Biochemist: Which surface of the target does the binder cover?

Structural biologist: The target is a bacterial RelE/StbE replicon stabilization toxin. The binder, an antibody Fv, covers its N-terminal strand and neighboring helices, a hairpin farther along the chain, and the C-terminal tail. The structures and binding effects are all computed, and experiments would be needed to confirm them.

Biochemist: Here are the sequences, with each chain numbered sequentially.

Target: MSYELAFLDEALKEWRKLDSTMRDQFKAKLAERLENPNIPSARLHGAKERYKIKLRSAGYRLVYEVRDLELLVLVVAVGKRERNEIYKTAARRKAD

Starting design: VH: DVQLQESGPSLVKPSQTLSLTCSVTGDSVSKRMWSWIRKFPGNRLEYMGYVFASGLIIYNPSLKSRISITRDTSKNQYYLDLNSVTTEDTATYYCANHRSGYWGQGTLVTVSA VL: DIVLTQSPATLSVTPGNSVSLSCRASQSIFDLLHWYQQKSHESPRLLIKAAKKRASGIPSRFSGSGSGTDFTLSINSVETEDFGMYFCQQGLILHRTFGGGTKLEIK

The two are predicted to dock like this:
């Protein structure tokens, strides 16, 4: 089952600031997640339907929200994991 | 089989509100994403907006000041209201389920004095 | 906004010949590009999703290619039923947009 991918405007701006190597790594991981996005080990604590992708060597995170009824994976935030700021940023963002 | 059908007036006067109904059979408007799209003379398509299963609505920014999309899940219908129309709003209006590729038959709405 | 530029605006072809239709995005949209067909007096229908995947019931003479900013819809051996409008549409951001369309007409 393949989900569609979309970005919040703010997340797309953050995505464009990544270097090409990081974008390529995230693209590969997103492609995997679009086939099965509800991975329990990646789920954000206290945030149903939100999940993370890590680039451990670079300390970067991508946060996405899964909308199962729409079959949509929505990228909410992309950034460094400096003292969990990326997760605080993601928590303030909604698809409106 | 999912079917969508638009209904509403074919002629609206400038400055009035254009109101259309989409009736859906074969699936629930409380699921998926349901959209309004229009096709202008000259064949340009414009995404007007859509509603998520949760009730969240995404509007085309150029229309946001005068568009409203609502739904009635008990009637399995969703609606378009476009305020303050001008002759530039003359178009064929479609309701659609984006992911499944089902579109209604379309309804031509002419805005004319 | 993400702008999609389709070319050519009109393409004349004799049935049996093959054609390619172009869609160029103003910025990278990954493979989040969809193709729609609209024949005269009909509603649009989805042909290709995610740049390359044919929708259910679409003949194999239709194929899509490309990623990033440059996308192509190919029709191998055009049939008379294929004449009409072809639109590309991006799904990268929540506000979705269409290209201006290509009219495929008989030569």
């Amino acid at each position: 089952m393949s989900y569609e991918l979309a970005f919040l405007d703010e997340a797309l701006k953050e995505w464009r600031k990544l270097d090409s190597t990081m974008r390529d790594q995230f693209k590969a991981k997103l492609a995997e997640r679009l086939e099965n996005p509800n991975i329990p080990s990646a789920r954000l604590h206290g945030a149903k339907e939100r999940y993370k992708i890590k680039l451990r060597s670079a300390g970067y995170r991508l946060v996405y929200e899964v909308r199962d009824l729409e079959l949509l994976v929505l990228v909410v935030a992309v950034g460094k994991r400096e003292r969990n700021e990326i997760y605080k940023t993601a928590a303030r963002r909604k698809a409106d | 089989d999912v079917q969508l059908q638009e209904s509403g007036p074919s002629l609206v006067k400038p400055s009035q509100t254009l109101s259309l109904t989409c009736s859906v059979t074969g699936d629930s408007v409380s699921k998926r994403m349901w959209s309004w799209i229009r096709k202008f003379p000259g064949n340009r398509l414009e995404y007007m907006g859509y509603v998520f299963a949760s009730g969240l609505i995404i509007y085309n920014p150029s229309l946001k000041s005068r568009i409203s999309i609502t739904r009635d899940t008990s009637k399995n219908q969703y609606y378009l209201d476009l305020n303050s129309v001008t002759t530039e709003d003359t178009a064929t209006y479609y309701c659609a389920n984006h992911r499944s590729g089902y579109w209604g038959q379309g309804t031509l709405v002419t805005v004319s004095a | 906004d993400i702008v999609l530029t389709q070319s050519p605006a009109t393409l004349s072809v004799t049935p049996g010949n093959s054609v390619s239709l172009s869609c160029r995005a103003s910025q990278s949209i990954f493979d989040l590009l969809h193709w729609y067909q609209q024949k005269s007096h009909e509603s649009p229908r989805l042909l290709i999703k995610a740049a390359k995947k044919r929708a259910s019931g679409i003949p194999s003479r239709f194929s899509g290619s490309g990623s990033g900013t440059d996308f192509t819809l190919s029709i191998n051996s055009v049939e008379t039923e294929d004449f009409g409008m072809y639109f590309c549409q991006q799904g990268l951001i929540l506000h979705r947009t269409f290209g201006g369309g290509t009219k495929l007409e008989i030569k």

What does VL F30Y do?

Structural biologist: VL Phe30, in CDR-L1, rests against the target's Leu5, Phe7, Trp15 and Lys27. With tyrosine, predicted binding is much weaker, and the complex cannot be modelled reliably. The added hydroxyl may be hard to accommodate in this largely nonpolar patch.

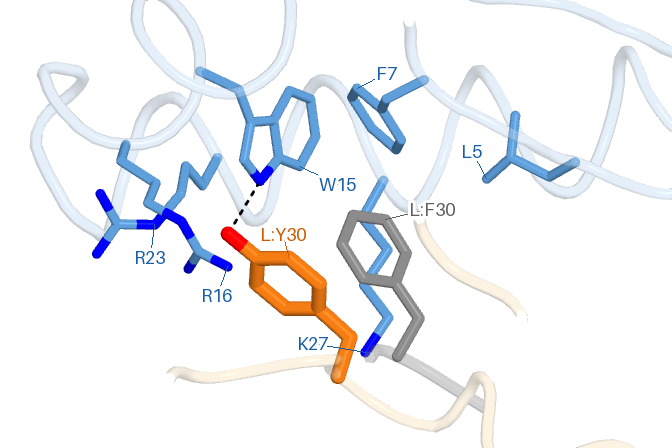
VL F30Y, with the old side chain gray, the new one orange and target residues blue, including Leu5, Phe7, Trp15 and Lys27. Dashes in these pictures mark polar contacts in a single prediction; the text counts only contacts that most of the models share.

Biochemist: And VL F30W, putting a larger ring against that patch?

Structural biologist: It is predicted to weaken binding, again leaving the pose uncertain. Both replacements outgrow phenylalanine and add a polar group, so I infer a preference for a plain ring of the original size.

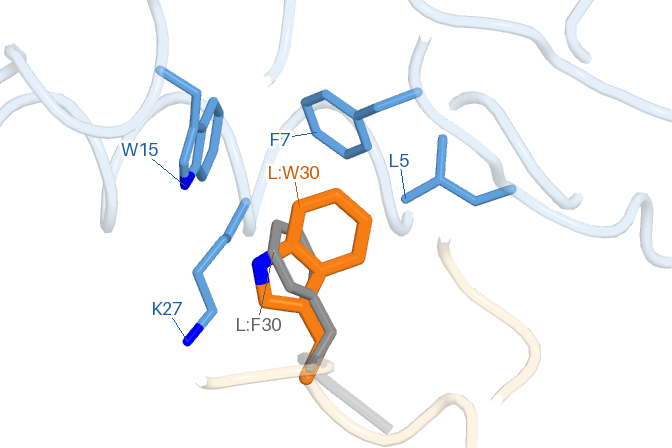
VL F30W, overlaid on the earlier design's pose, with target Leu5, Phe7, Trp15 and Lys27.

Biochemist: What about VL L32Y, in the same loop?

Structural biologist: VL Leu32 lies against the target's Leu5. Predicted binding is essentially unchanged. Tyrosine keeps that contact and hydrogen-bonds to the Leu5 backbone, but VH Leu56 loses target Ala95, and VH Arg99 loses target Ser2 and Leu71. Gain and losses may cancel, and the starting sequence remains our working design.

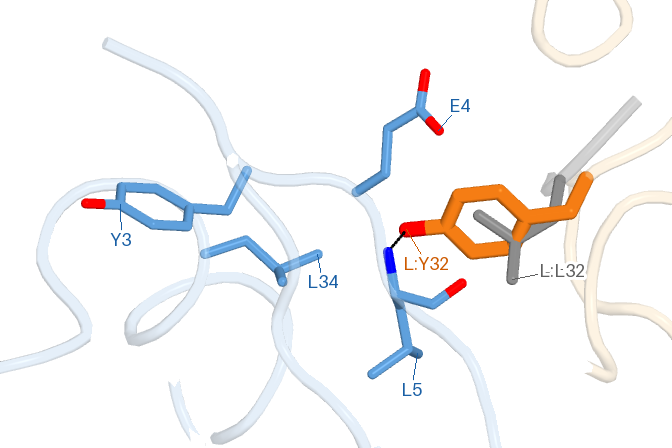
VL L32Y beside target Tyr3, Glu4 and Leu5.

Biochemist: How does VL L94F fare?

Structural biologist: VL Leu94, in CDR-L3, touches the target's Leu74 and Ala95, where a strand meets the tail. The substitution is computed to be unfavorable. No dependable pose emerges, but a rigid ring may fit this spot less well than a branched aliphatic chain.

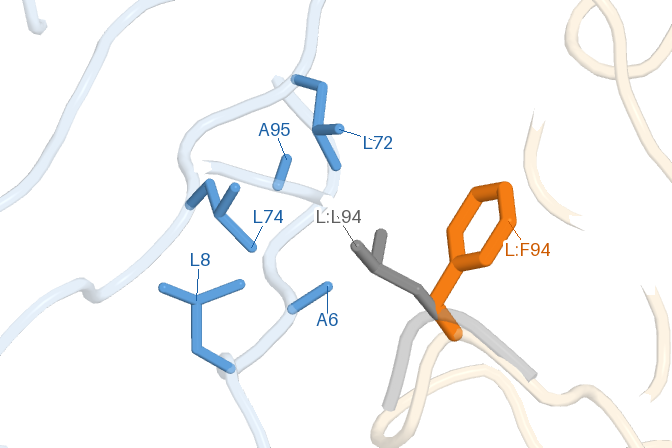
VL L94F, superimposed on the earlier design's pose, with target Leu8, Leu72, Leu74 and Ala95.

Biochemist: What happens with VH L56G?

Structural biologist: VH Leu56, in CDR-H2, leans on the target's terminal Ala95 and Asp96. The modelled interface improves, and this variant becomes the working design. Glycine only grazes Asp96, so added contact at this position is not the explanation. Perhaps leucine is an awkward neighbor for the charged chain end, or glycine lets the loop relax.

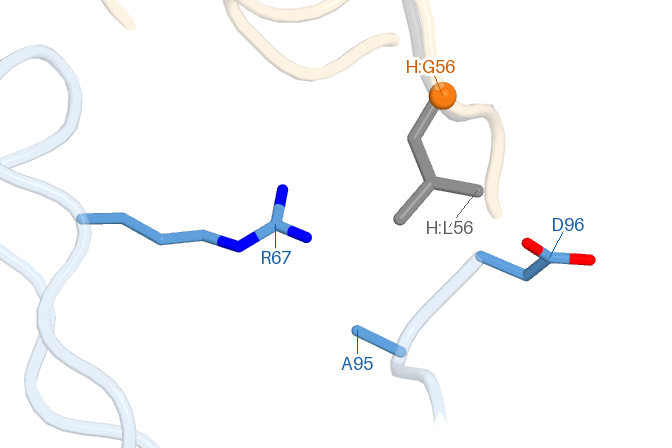
VL-partnered VH L56G near target Arg67, Ala95 and Asp96.

Biochemist: And VH R99N, in CDR-H3?

Structural biologist: VH Arg99 forms a salt bridge with the target's Glu4, hydrogen-bonds to the Ser2 backbone and touches Leu71. The variant is computed to be about neutral, so arginine stays. Asparagine exchanges those interactions for a hydrogen bond to the target's Glu70 backbone. That may compensate, or the exposed salt bridge may contribute little.

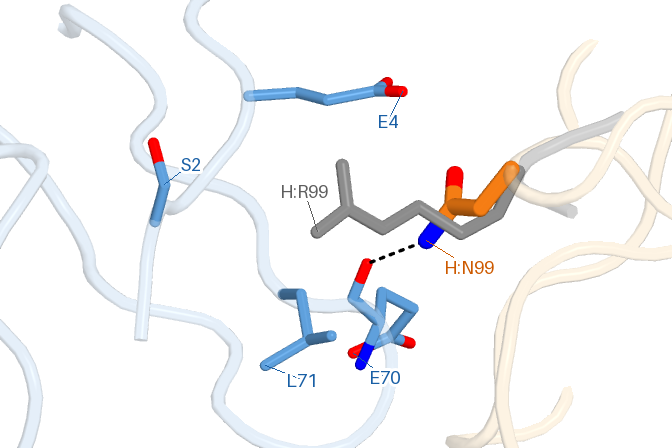
VH R99N with target Ser2, Glu4, Glu70 and Leu71.

Biochemist: What does VH M33H do?

Structural biologist: VH Met33, in CDR-H1, sits against Glu70 in the target's hairpin turn. Histidine is predicted to destabilize the complex severely, and the binder's placement becomes unclear. Possibly flexible methionine molds itself to the turn in a way that a rigid, polar ring cannot.

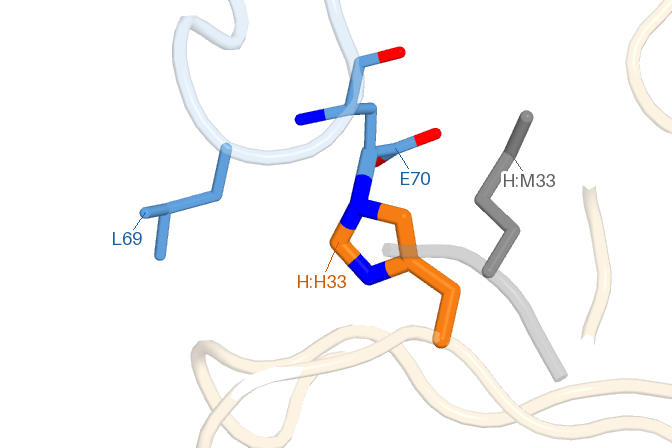
VH M33H next to target Leu69 and Glu70.

Biochemist: Suppose VL L94W replaces the leucine touching target Leu74 and Ala95?

Structural biologist: The modelled interface deteriorates sharply. There is no trustworthy geometry to inspect, but taken with phenylalanine, the result suggests limited room for rings here.

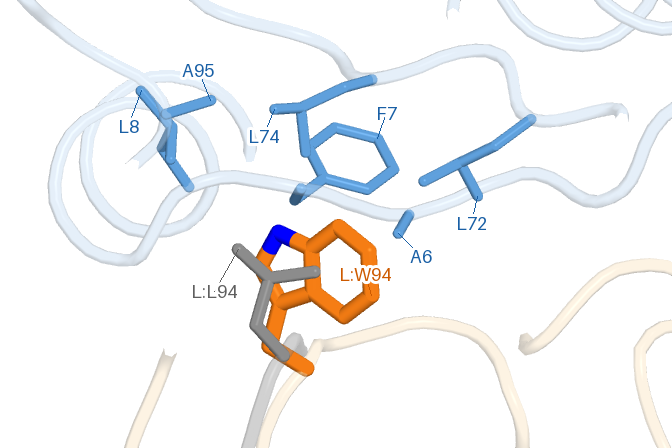
VL L94W among target Leu8, Leu72, Leu74 and Ala95.

Biochemist: What about VH F52S?

Structural biologist: In the working design, VH Phe52 of CDR-H2 contacts the target's Arg67, Glu70, Leu72 and Ala95. Predicted binding is weaker with serine. It hydrogen-bonds to Glu70 but reaches none of the others. VH Arg99 gains a hydrogen bond to the target's Leu71 backbone, while VL Leu94 loses Ala95. The new polar bonds apparently cannot replace the ring's broad packing.

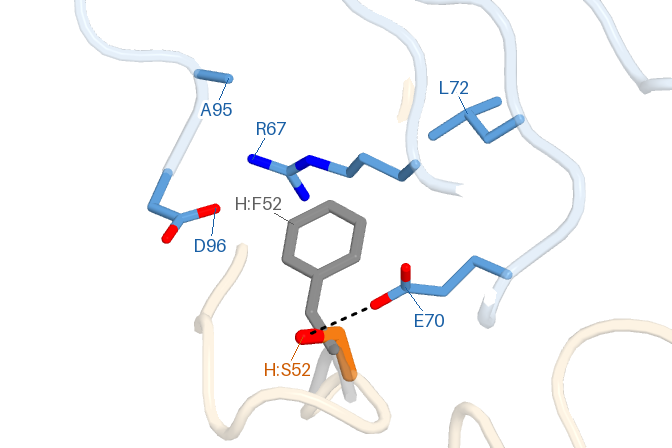
VH F52S with target Arg67, Glu70, Leu72 and Ala95.

Biochemist: And VH F52Y, which keeps a ring against those residues?

Structural biologist: That is computed to be highly unfavorable. Tyrosine still meets the target's Arg67 and Glu70, but contacts Asp96 in place of Leu72 and Ala95, and VL Leu94 again loses Ala95. The hydroxyl may disturb how the tail lies. Both replacements give up the same nonpolar contacts, though that does not explain why tyrosine fares worse.

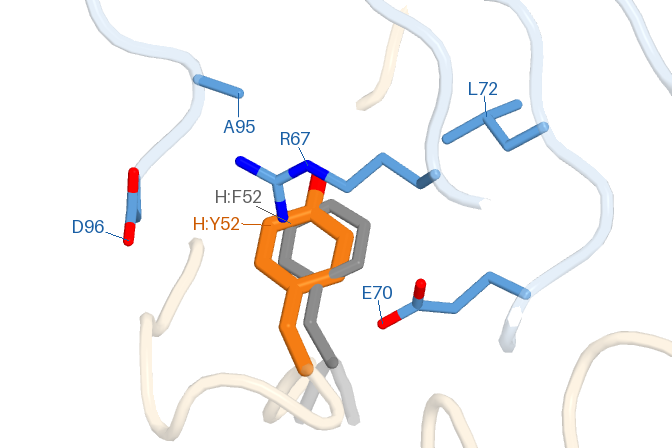
VH F52Y with target Arg67, Glu70, Leu72, Ala95 and Asp96.

Biochemist: How about VH I57A?

Structural biologist: VH Ile57, beside the new glycine, makes only glancing contact with the target's Asp96. Alanine is predicted to strengthen binding and joins the working design. Its contact is just as marginal, leaving the gain unexplained. A smaller side chain might help CDR-H2 settle beside the tail.

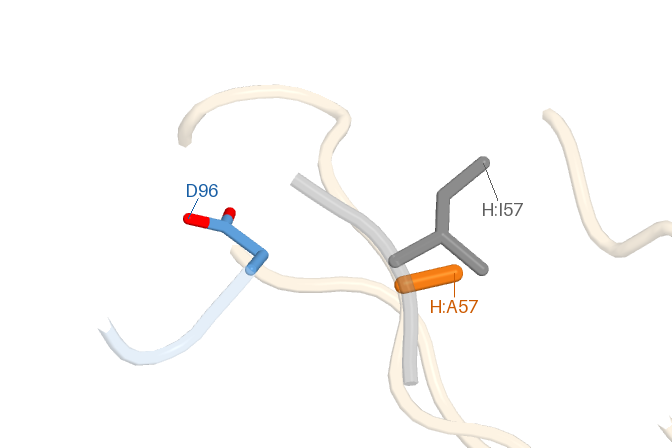
VH I57A near target Asp96.

Biochemist: What comes of VL L94Y, at the leucine against target Leu74 and Ala95?

Structural biologist: Predicted binding is far weaker. Tyrosine leaves both partners and lies against the target's Leu8 instead. Every aromatic tried here is computed to be unfavorable, which suggests that leucine's compact shape matters more than extra surface.

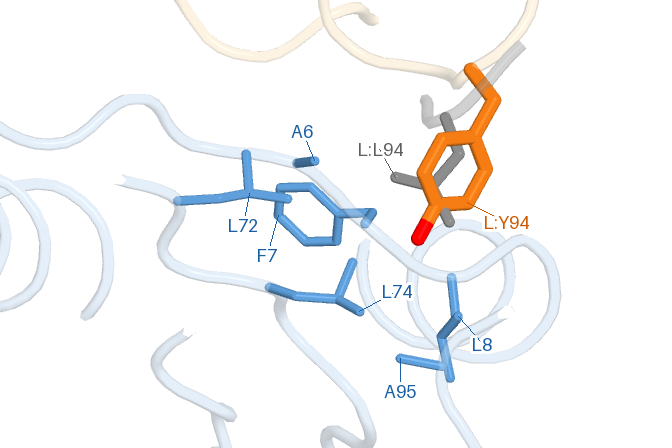
VL L94Y with target Leu8, Leu72, Leu74 and Ala95.

Biochemist: And VL L32Q, where leucine meets target Leu5?

Structural biologist: The modelled interface holds steady, and leucine is retained. Glutamine also rests on Leu5, as tyrosine does, so this contact seems achievable with quite different side chains.

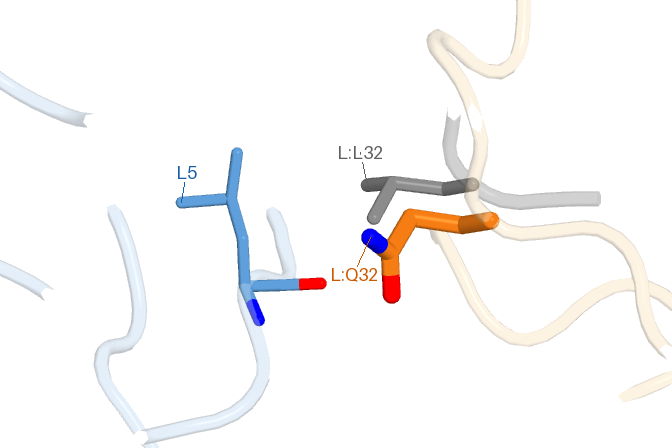
VL L32Q beside target Leu5.

Biochemist: What does VL L92D do?

Structural biologist: VL Leu92, in CDR-L3, nestles against the target's Phe7 and Leu12, and its backbone hydrogen-bonds to that of Phe7. Aspartate is predicted to destabilize the complex greatly, with no convincing binding arrangement. Burying a carboxylate against nonpolar residues is probably costly, and the target's nearby Asp9 may repel it.

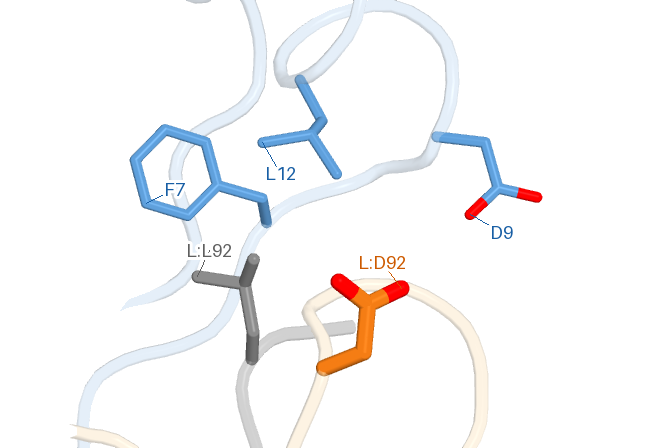
VL L92D, placed on the earlier design's pose, with target Phe7, Asp9 and Leu12.

Biochemist: How does VH H98K fare?

Structural biologist: VH His98, in CDR-H3, just brushes the target's Glu4. Predicted binding stays about the same, so histidine remains. Lysine forms a salt bridge with Glu4, but the working design's bridge from VL Arg96 to Glu4 disappears. It looks like an exchange of partners with no net benefit.

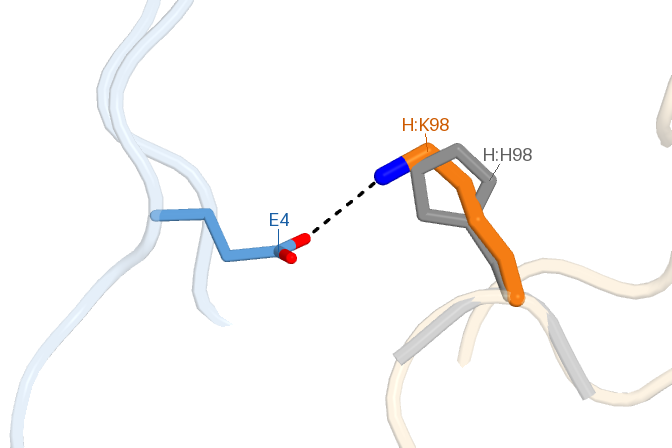
VH H98K with target Glu4.

Biochemist: What about VL G91S?

Structural biologist: VL Gly91, in CDR-L3, is at the very edge of contact with the target's Leu5 and Ala6. Serine is predicted to stabilize the complex and is carried into the working design. It stays equally peripheral, while VH Lys31 gains contact with the target's Leu69. The local contacts offer no explanation, but serine might restrain the loop that presents VL Leu92 and Leu94.

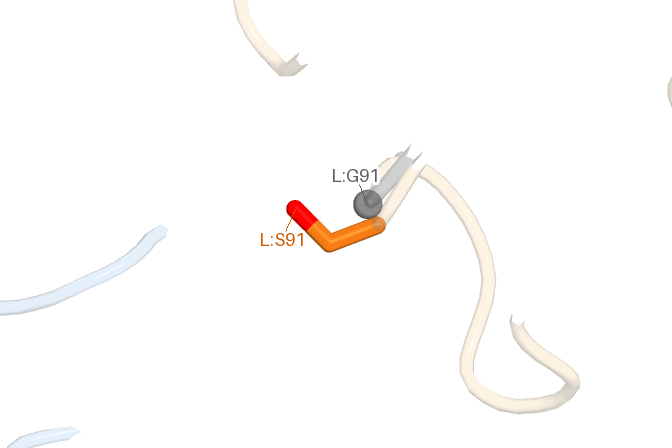
VL G91S, with no target residue close enough to be drawn.

Biochemist: With that serine present, what does VL L32Q do at the leucine touching target Leu5?

Structural biologist: It is again computed to be roughly neutral and is not adopted. Glutamine keeps the Leu5 contact, so the position appears tolerant in this background too.

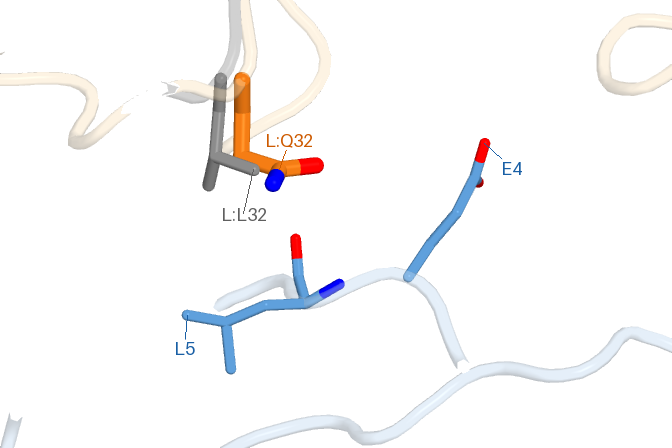
VL L32Q with target Glu4 and Leu5.

Biochemist: Which design comes out best overall?

Structural biologist: The one combining VH L56G, VH I57A and VL G91S. Its predicted binding is much stronger than the starting design's, and its interface is modelled with confidence.

Final design: VH: DVQLQESGPSLVKPSQTLSLTCSVTGDSVSKRMWSWIRKFPGNRLEYMGYVFASGGAIYNPSLKSRISITRDTSKNQYYLDLNSVTTEDTATYYCANHRSGYWGQGTLVTVSA VL: DIVLTQSPATLSVTPGNSVSLSCRASQSIFDLLHWYQQKSHESPRLLIKAAKKRASGIPSRFSGSGSGTDFTLSINSVETEDFGMYFCQQSLILHRTFGGGTKLEIK

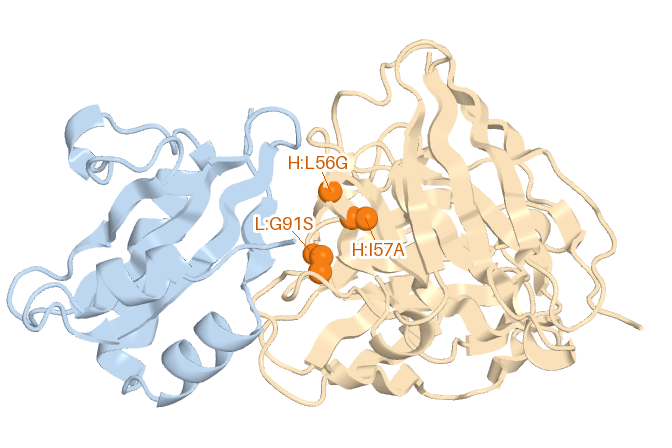
The whole final complex, with the target pale blue, the binder pale orange and side chains that differ from the start as orange spheres.

Biochemist: So what does this target want from a binder?

Structural biologist: The predictions favor closely fitted nonpolar side chains. VL Phe30 supplies a plain ring for the target's Leu5, Phe7, Trp15 and Lys27. VL Leu92 covers Phe7 and Leu12, and VL Leu94 fits against Leu74 and Ala95. At the target's hairpin, flexible VH Met33 meets Glu70, while the ring of VH Phe52 spans Arg67, Glu70 and the tail's Ala95.

Backbone hydrogen bonds accompany this packing, linking VL Leu92 to target Phe7, VH Arg32 to Leu69 and VH Ala53 to Glu70. The target's Glu4 pairs with VH Arg99, VL Lys49 and VL Arg96, although neither adding a lysine at VH 98 nor removing the arginine at VH 99 appreciably changes predicted binding. VL 32 is similarly forgiving.

The gains come from the margins, where the predictions favor small residues at VH 56 and 57 and serine over glycine at VL 91. They argue against tyrosine or tryptophan at VL 30, aromatics at VL 94, a negative charge at VL 92, histidine at VH 33, and serine or tyrosine at VH 52.